Side-chain preferences of an antibody Fv against a Nocardia YbaB/EbfC protein

The surface covered by the binder was formed mainly by two helices, one near each end of the target chain, together with a short loop and the two termini. It combined aliphatic and aromatic side chains with several charged ones. The target was a YbaB/EbfC family nucleoid-associated protein from Nocardia, and the binder was an antibody Fv. All structures and binding outcomes described here were predicted by computation, and none came from an experiment.

Target sequence: MNNDERMLEIQRINERLAAVRGSARSRDGSVSIETDAGGRITDLYIADYAMDNGPQHLANLIIDRHRAALGKAEAAAVQLFEESR

Starting Fv: VH: EVQLVESGGGLVQPGGSLRLSCAASGFTLRHFDMNWVRQAPGKGLEWVGEIITTRGEVTTHYAESVKGRFTISRDDSKNSLYLQMNSLKTEDTAVYYCARMPFYVPYLSSTRFQTDPWGQGTTVTVSS VL: DIVMTQTPLSLSVTPGQPASISCKSSQSLGGSNGNLYLNWVLQKPGQSPQRLIYEVSNRFSGVPDRFSGSGSGTDFTLKISRVEAEDVGVYYCMQRRPPSTFGQGTKLEIK

Predicted starting complex, target first:
């Protein structure tokens, strides 16, 4: 196999990886985040009651759930890459 | 932790044979292209050859200076790469490195896919 | 074989100043899909080689962003925006169209 054919294979895999998503929500349901495997937020839900414990608590919760969502997206992306090779 | 460890170097006479090993840990070796690079004393880097697997098909390529004398192989059960060197010449005297070749995969921003693992090298001396 | 020609072969740089290394190939390194098959490798004194950049411009993990690569076709450049003492060593370009070949190396020193 030459390098051009391998790079096309990787390009096709990269296209599939672009569609991978991970999501996480808070225990009380007040925050839900979805990301792609690169960390871009693709969806964010914040409930009306999410401010009950103040804006700093909400900010920390969003940051924490973004990390969790990204971790899931990254794990799914790794699995897809390995299955595709 | 991603790691490559070469072994099997030593002193050998011209015309002799030697087999180098490269043990990989922290990644599955067959999912990546692997190569051998050597460096003669006081000289620059020289590519020796590579082993590539795609869709289960294994392909190897060699530098003209070693073609027909050197063979790269892989044992997936041991996660190890090998370089069989036959008909050795004094100009084959070098430190031999194994290394993983990367792909551009931006969505795998994990450090294990964007690292550059090389072994520490193993020395082959071909001398009468 | 594709011949890789580096210039300069030796470079002496004041700390904090930029450095630039040129690599020219005897044939185009572009693939049918537009990808470029060029890497940059550093060997620091007494150490194993390490790749800095793959596919012209993509840094490996842990490589500082003061390193950047560019180029197309037959002409490629590695730039260091502000040279530091830890950057000393020999820099090689390497093309990845089999059989792969290295440039002669460029020795970077601090003056």

Residues were numbered sequentially along each chain, not by an antibody scheme. Those marked heavy or light belong to the binder, and all others to the target. In the starting model, heavy CDR3 spanned both helices, with heavy Tyr107 against Leu17, Ala18 and Ala37, and heavy Val105, Leu108 and Phe113 gathered around the target's Phe81. Heavy CDR1 and CDR2 reached Arg6 and Arg85, while the light chain covered the beginning of the first helix. Each mutant was made from, and compared with, the best design so far, termed the incumbent.

The first mutant combined heavy His31Leu with heavy Val105Phe, and computed binding rose sharply. The leucine kept the histidine's backbone hydrogen bond to Arg85 and added contact with Glu82. Where the valine had reached only Phe81, the phenylalanine touched Ile10 as well, and heavy Phe32 also came against Phe81. A larger nonpolar group bridging the helices plausibly buried more surface, although the two substitutions were not tested separately. Both were carried forward.

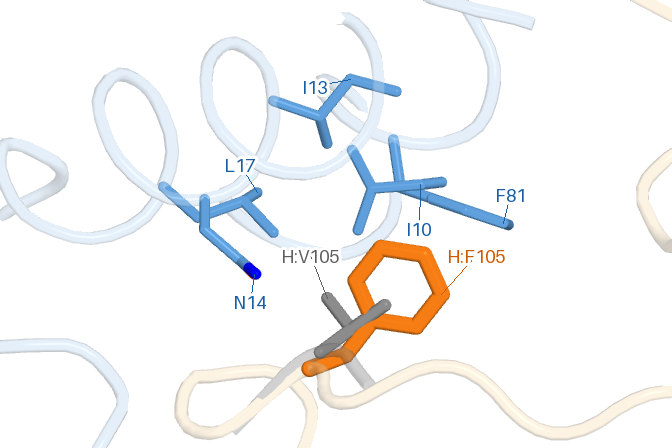
Heavy Val105Phe, with the old side chain in gray, the new one in orange, and target residues Ile10, Ile13, Asn14, Leu17 and Phe81 in blue. The close-ups each come from a single predicted structure, whose polar contacts are dashed; the discussion ignores those that don't recur across predictions.

Heavy Thr54Met left the score essentially unchanged. The threonine had rested against Met1 and Glu9 and hydrogen-bonded to the latter, whereas the methionine lay along Glu5 and Glu9 without that bond. The exchange appeared roughly even, and the incumbent was retained.

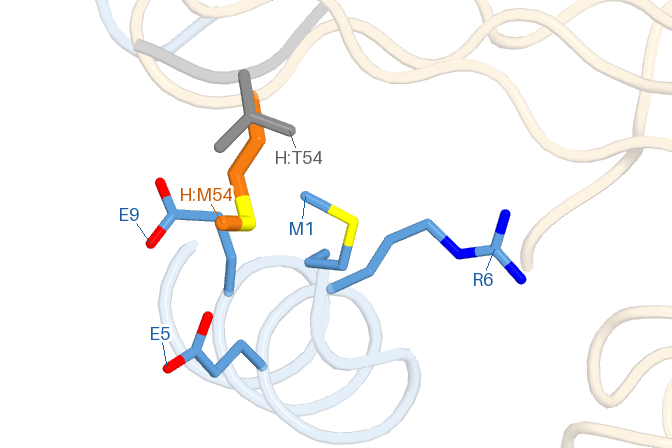
Heavy Thr54Met beside target residues Met1, Glu5, Arg6 and Glu9.

A mutant carrying heavy Arg55Ser, Phe103Pro and Phe105Tyr was inferior by the score and was set aside. The serine gained a hydrogen bond to Glu9, and the tyrosine extended the contacts of its position to Ile13, Asn14 and Leu17. The proline, however, made no lasting contact where phenylalanine had covered Arg6 and Ile10. Losing that ring may have outweighed the gains, though a constrained backbone or a partly buried hydroxyl could also have contributed.

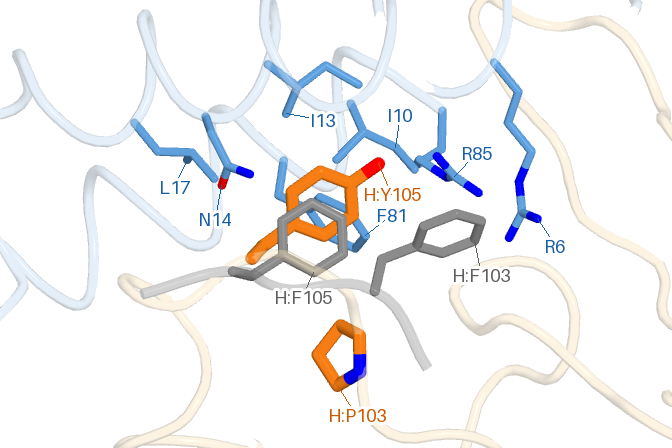
Heavy Phe105Tyr and Phe103Pro, with target residues including Arg6, Ile10, Asn14, Leu17 and Phe81.

Heavy Pro106Ser was predicted to destabilize the complex severely and was rejected. The proline had only grazed Asn14, yet the mutant could not be placed on the target with confidence. Direct contacts did not explain so large an effect. Because proline restricts the backbone, it may have held heavy CDR3 in the shape that its neighbours needed.

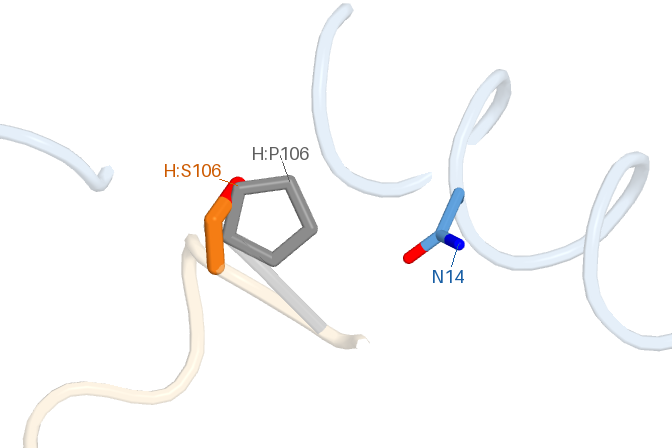
Heavy Pro106Ser near target residue Asn14.

With heavy Tyr104Asn, computed binding went up, and the mutant became the incumbent. Both residues made the same backbone hydrogen bond to Asn14, so the contacts offered no explanation. Possibly asparagine suited the turn of the loop better than a large ring with no target surface to lie on.

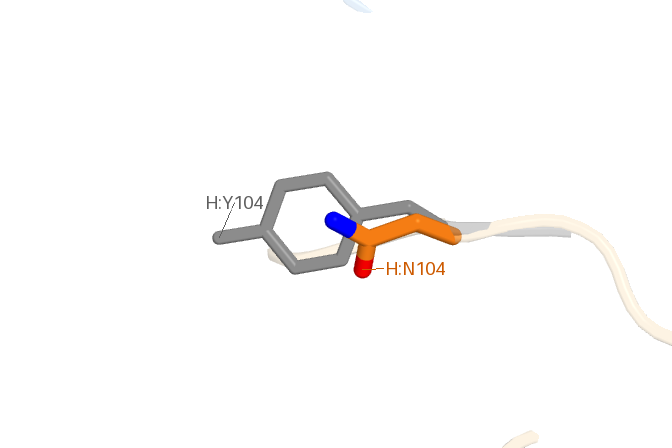
Heavy Tyr104Asn, with no target residue close enough to be drawn.

Light Arg97Asn was, by the model, about as likely to bind as the incumbent and was not adopted. A salt bridge to Asp4 gave way to a hydrogen bond to Asn3. Nearby, light Tyr37 lost its hydrogen bond to Asp4, and light Arg96 approached the similarly charged Arg6 of the target. The salt bridge thus seemed dispensable, as exposed ion pairs often are.

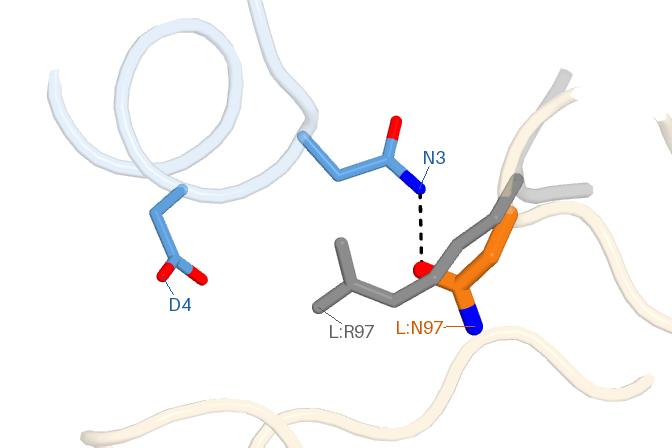
Light Arg97Asn beside target residues Asn3 and Asp4.

Pairing heavy Arg55Tyr with heavy Leu108Ile sent computed binding steeply down, and the incumbent stood. The arginine had only skimmed the target, but the leucine had sat among Leu17, Ala77, Val78 and Phe81. No reliable arrangement of the mutant complex emerged, so its contacts could not be assessed. The leucine's more extensive contacts made its replacement the likelier cause, without proving it.

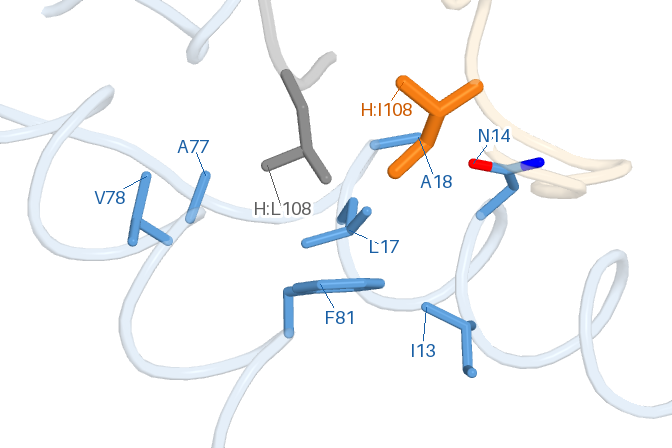
Heavy Leu108Ile laid onto the earlier design's pose, with target residues including Leu17, Ala77, Val78 and Phe81.

Heavy Leu108Ile was then combined with heavy Leu31Tyr, and this mutant was far inferior by the score. The isoleucine touched only Ala77, having lost Leu17, Val78 and Phe81. The tyrosine preserved contact with Phe81 and Glu82 and the backbone bond to Arg85, but no longer lay against that arginine. New backbone hydrogen bonds from heavy CDR3 to Ala37 and Gly38 did not compensate. Since both discarded mutants shared the isoleucine, its branching close to the backbone probably fitted poorly between the helices, although it was never tested alone.

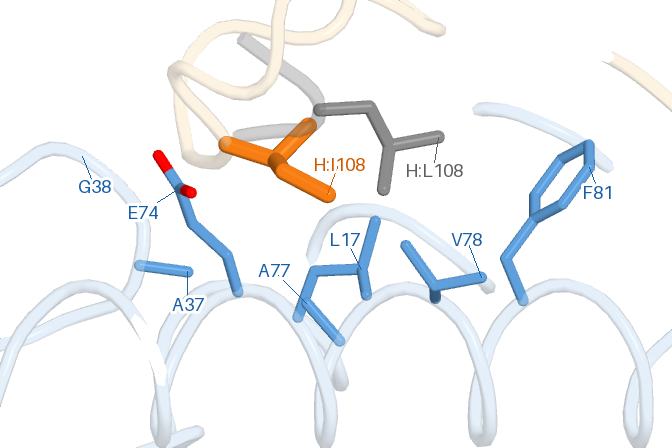
Heavy Leu108Ile among target residues including Leu17, Ala37, Gly38, Ala77, Val78 and Phe81.

Heavy Thr53Val together with heavy Tyr107Val made the Fv much less likely to bind, by the model, and neither was kept. At heavy position 53 the backbone hydrogen bond moved from Arg85 to Arg6, and the adjacent heavy Thr54 lost its bonds to Arg6 and Glu9. Heavy Val107 still met Leu17 and Ala18 but fell short of Ala37 and Gly38, which the tyrosine had covered. Either disturbance could have accounted for the decline.

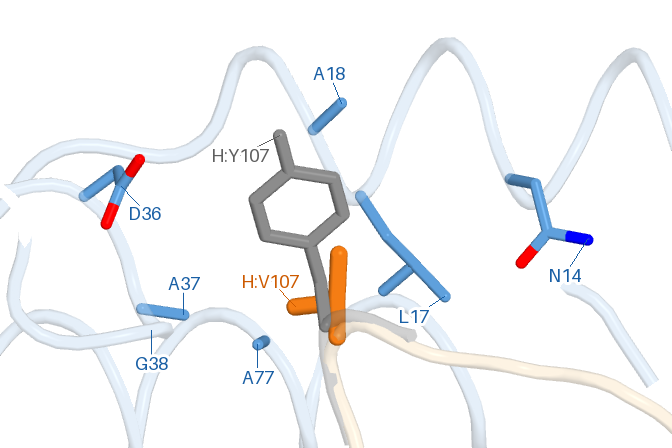
Heavy Tyr107Val with target residues including Leu17, Ala18, Ala37 and Gly38.

The combination of heavy Phe103Tyr, light Tyr37Leu and light Arg97Asn was predicted to stabilize the complex, and all three entered the incumbent. Heavy Tyr103 kept the ring's contacts with Arg6, Met7 and Ile10 and added a hydrogen bond to Arg6. Light Leu37 remained against Asn3 and Met7 but gave up the tyrosine's hydrogen bonds, and light Asn97 again bonded to Asn3 in place of the salt bridge. Asp4 gained a hydrogen bond from light Ser32 instead. As light Arg97Asn had been neutral alone, the gain probably involved one or both of the other substitutions.

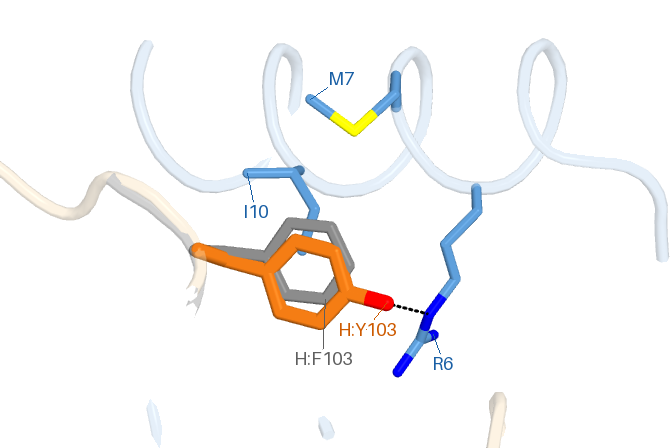
Heavy Phe103Tyr beside target residues Arg6, Met7 and Ile10.

Computed binding fell with heavy Tyr107Arg, so the tyrosine stayed. Like valine before it, arginine maintained contact with Leu17 and Ala18 but lost Ala37 and Gly38. Length alone was apparently insufficient, which suggested that a broad, flat ring was better suited to covering helix and loop together.

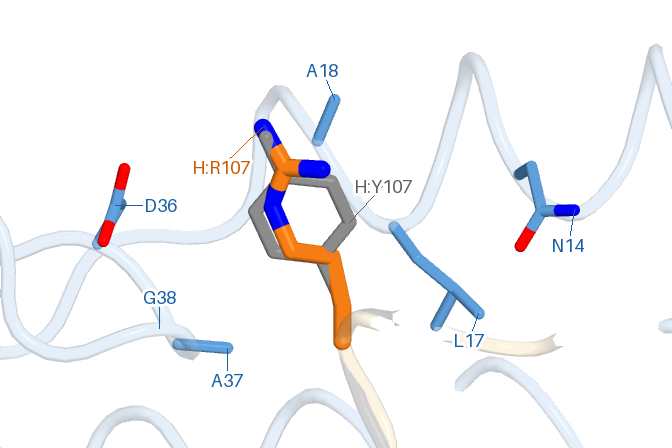
Heavy Tyr107Arg with target residues Asn14, Leu17, Ala18, Asp36, Ala37 and Gly38.

Heavy Leu29Phe, heavy Glu57Arg and light Gly31Ala together scored about level with the incumbent, which was kept. Heavy position 29 made no persistent contact in either form, the new arginine merely brushed Glu5, and light position 31 stayed at the margin of Asp4. Elsewhere, heavy Thr28 gained a hydrogen bond to Glu82, while heavy Tyr103 and light Asn97 lost theirs. The substituted positions were probably too peripheral to matter much.

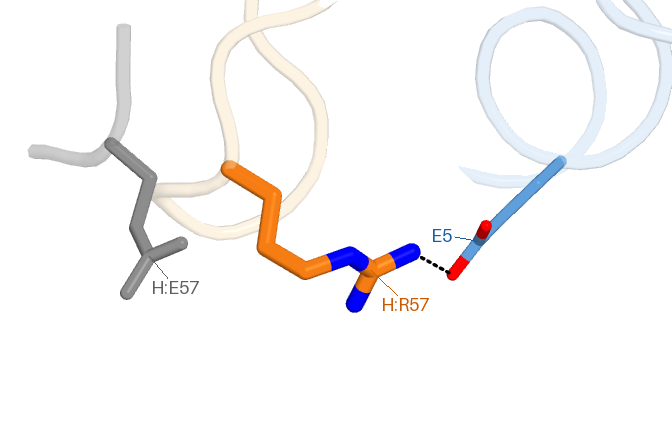
Heavy Glu57Arg near target residue Glu5.

For heavy Thr54Met, Glu57Arg and Arg112Leu, the model predicted no appreciable change in stability, and none was carried forward. The methionine touched Met1 and Glu9 as the threonine had. Heavy Arg57 found no regular partner, and heavy position 112 lost only a glancing contact with Val78. These sites appeared tolerant of the changes in size and charge.

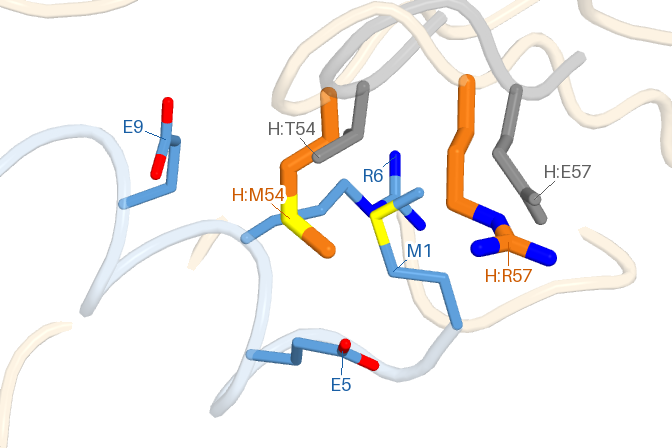
Heavy Thr54Met and Glu57Arg with target residues Met1, Glu5, Arg6 and Glu9.

A mutant bearing heavy Leu108Met, light Ser32Arg and light Leu37Glu proved greatly inferior by the score and was dropped. The methionine retained Leu17, Ala77 and Val78 but missed Phe81, and heavy Tyr107 slipped off Ala37 and Gly38. The arginine forfeited the serine's hydrogen bonds to Asp4. The glutamate kept the leucine's contacts with Asn3 and Met7, but placed a charge against the nonpolar Met7. Each change was a plausible liability, and their shares could not be separated.

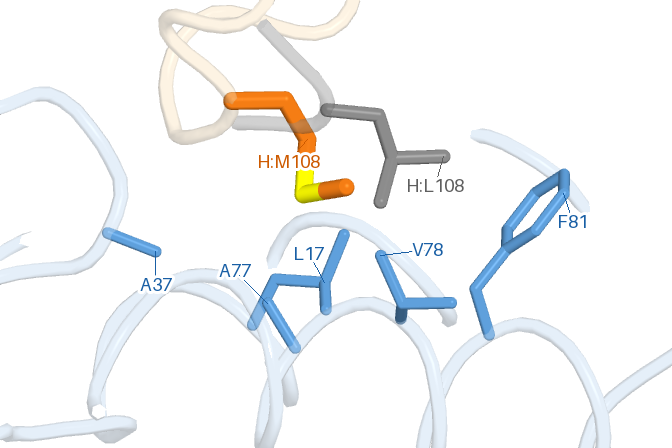
Heavy Leu108Met among target residues Leu17, Ala37, Ala77, Val78 and Phe81.

Heavy Leu31Glu, Asp33Tyr and Thr53Glu were jointly predicted to destabilize the complex by a wide margin. Heavy Glu31 brought a negative charge close to Glu82. Heavy Tyr33 lay against Arg6 and Ile10 but sacrificed the aspartate's salt bridge to Arg85, and heavy Glu53 lost the backbone bond to that same residue. Repulsion and a loosened hold on the end of the target chain offered a reasonable explanation, and the incumbent was unchanged.

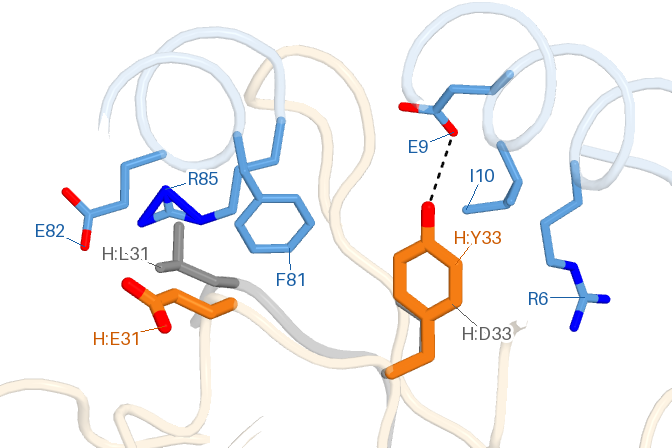
Heavy Leu31Glu and Asp33Tyr with target residues including Arg6, Ile10, Phe81, Glu82 and Arg85.

The best design overall therefore carried heavy His31Leu, Phe103Tyr, Tyr104Asn and Val105Phe, with light Tyr37Leu and Arg97Asn. It was far superior to the starting Fv by the score, and its interface was predicted with moderate confidence.

Final Fv: VH: EVQLVESGGGLVQPGGSLRLSCAASGFTLRLFDMNWVRQAPGKGLEWVGEIITTRGEVTTHYAESVKGRFTISRDDSKNSLYLQMNSLKTEDTAVYYCARMPYNFPYLSSTRFQTDPWGQGTTVTVSS VL: DIVMTQTPLSLSVTPGQPASISCKSSQSLGGSNGNLLLNWVLQKPGQSPQRLIYEVSNRFSGVPDRFSGSGSGTDFTLKISRVEAEDVGVYYCMQRNPPSTFGQGTKLEIK

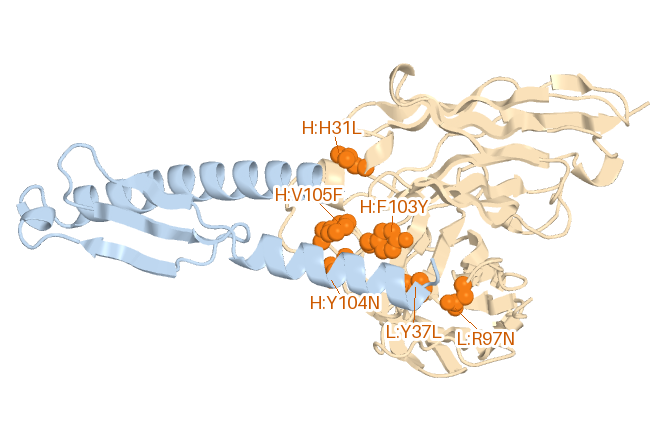
The whole final complex, with the target in pale blue, the binder in pale orange, and the side chains that differ from the start as orange spheres.

Taken together, the predictions favored a binder whose heavy CDR3 laid nonpolar side chains across both target helices. The preferred arrangement had an aromatic ring at heavy 103 over Arg6, Met7 and Ile10, phenylalanine at heavy 105 between Ile10 and Phe81, tyrosine at heavy 107 reaching Ala37 and Gly38, and leucine at heavy 108 among Leu17, Ala77, Val78 and Phe81. Asparagine at heavy 104 and proline at heavy 106 were also favored, perhaps for loop shape. Around this core, leucine at heavy 31, aspartate at heavy 33 and the backbone of heavy Thr53 held Arg85, while small polar residues at light 32 and 97 and leucine at light 37 met Asn3, Asp4 and Met7. The predictions disfavored replacing heavy Pro106 or Tyr107 and, on the less direct evidence of combined substitutions, altering heavy Leu108, removing the ring at heavy 103, or placing acidic side chains against Glu82 or Met7. The substitutions tried at heavy 29, 54, 57 and 112 and at light 31 offered little predicted gain or loss.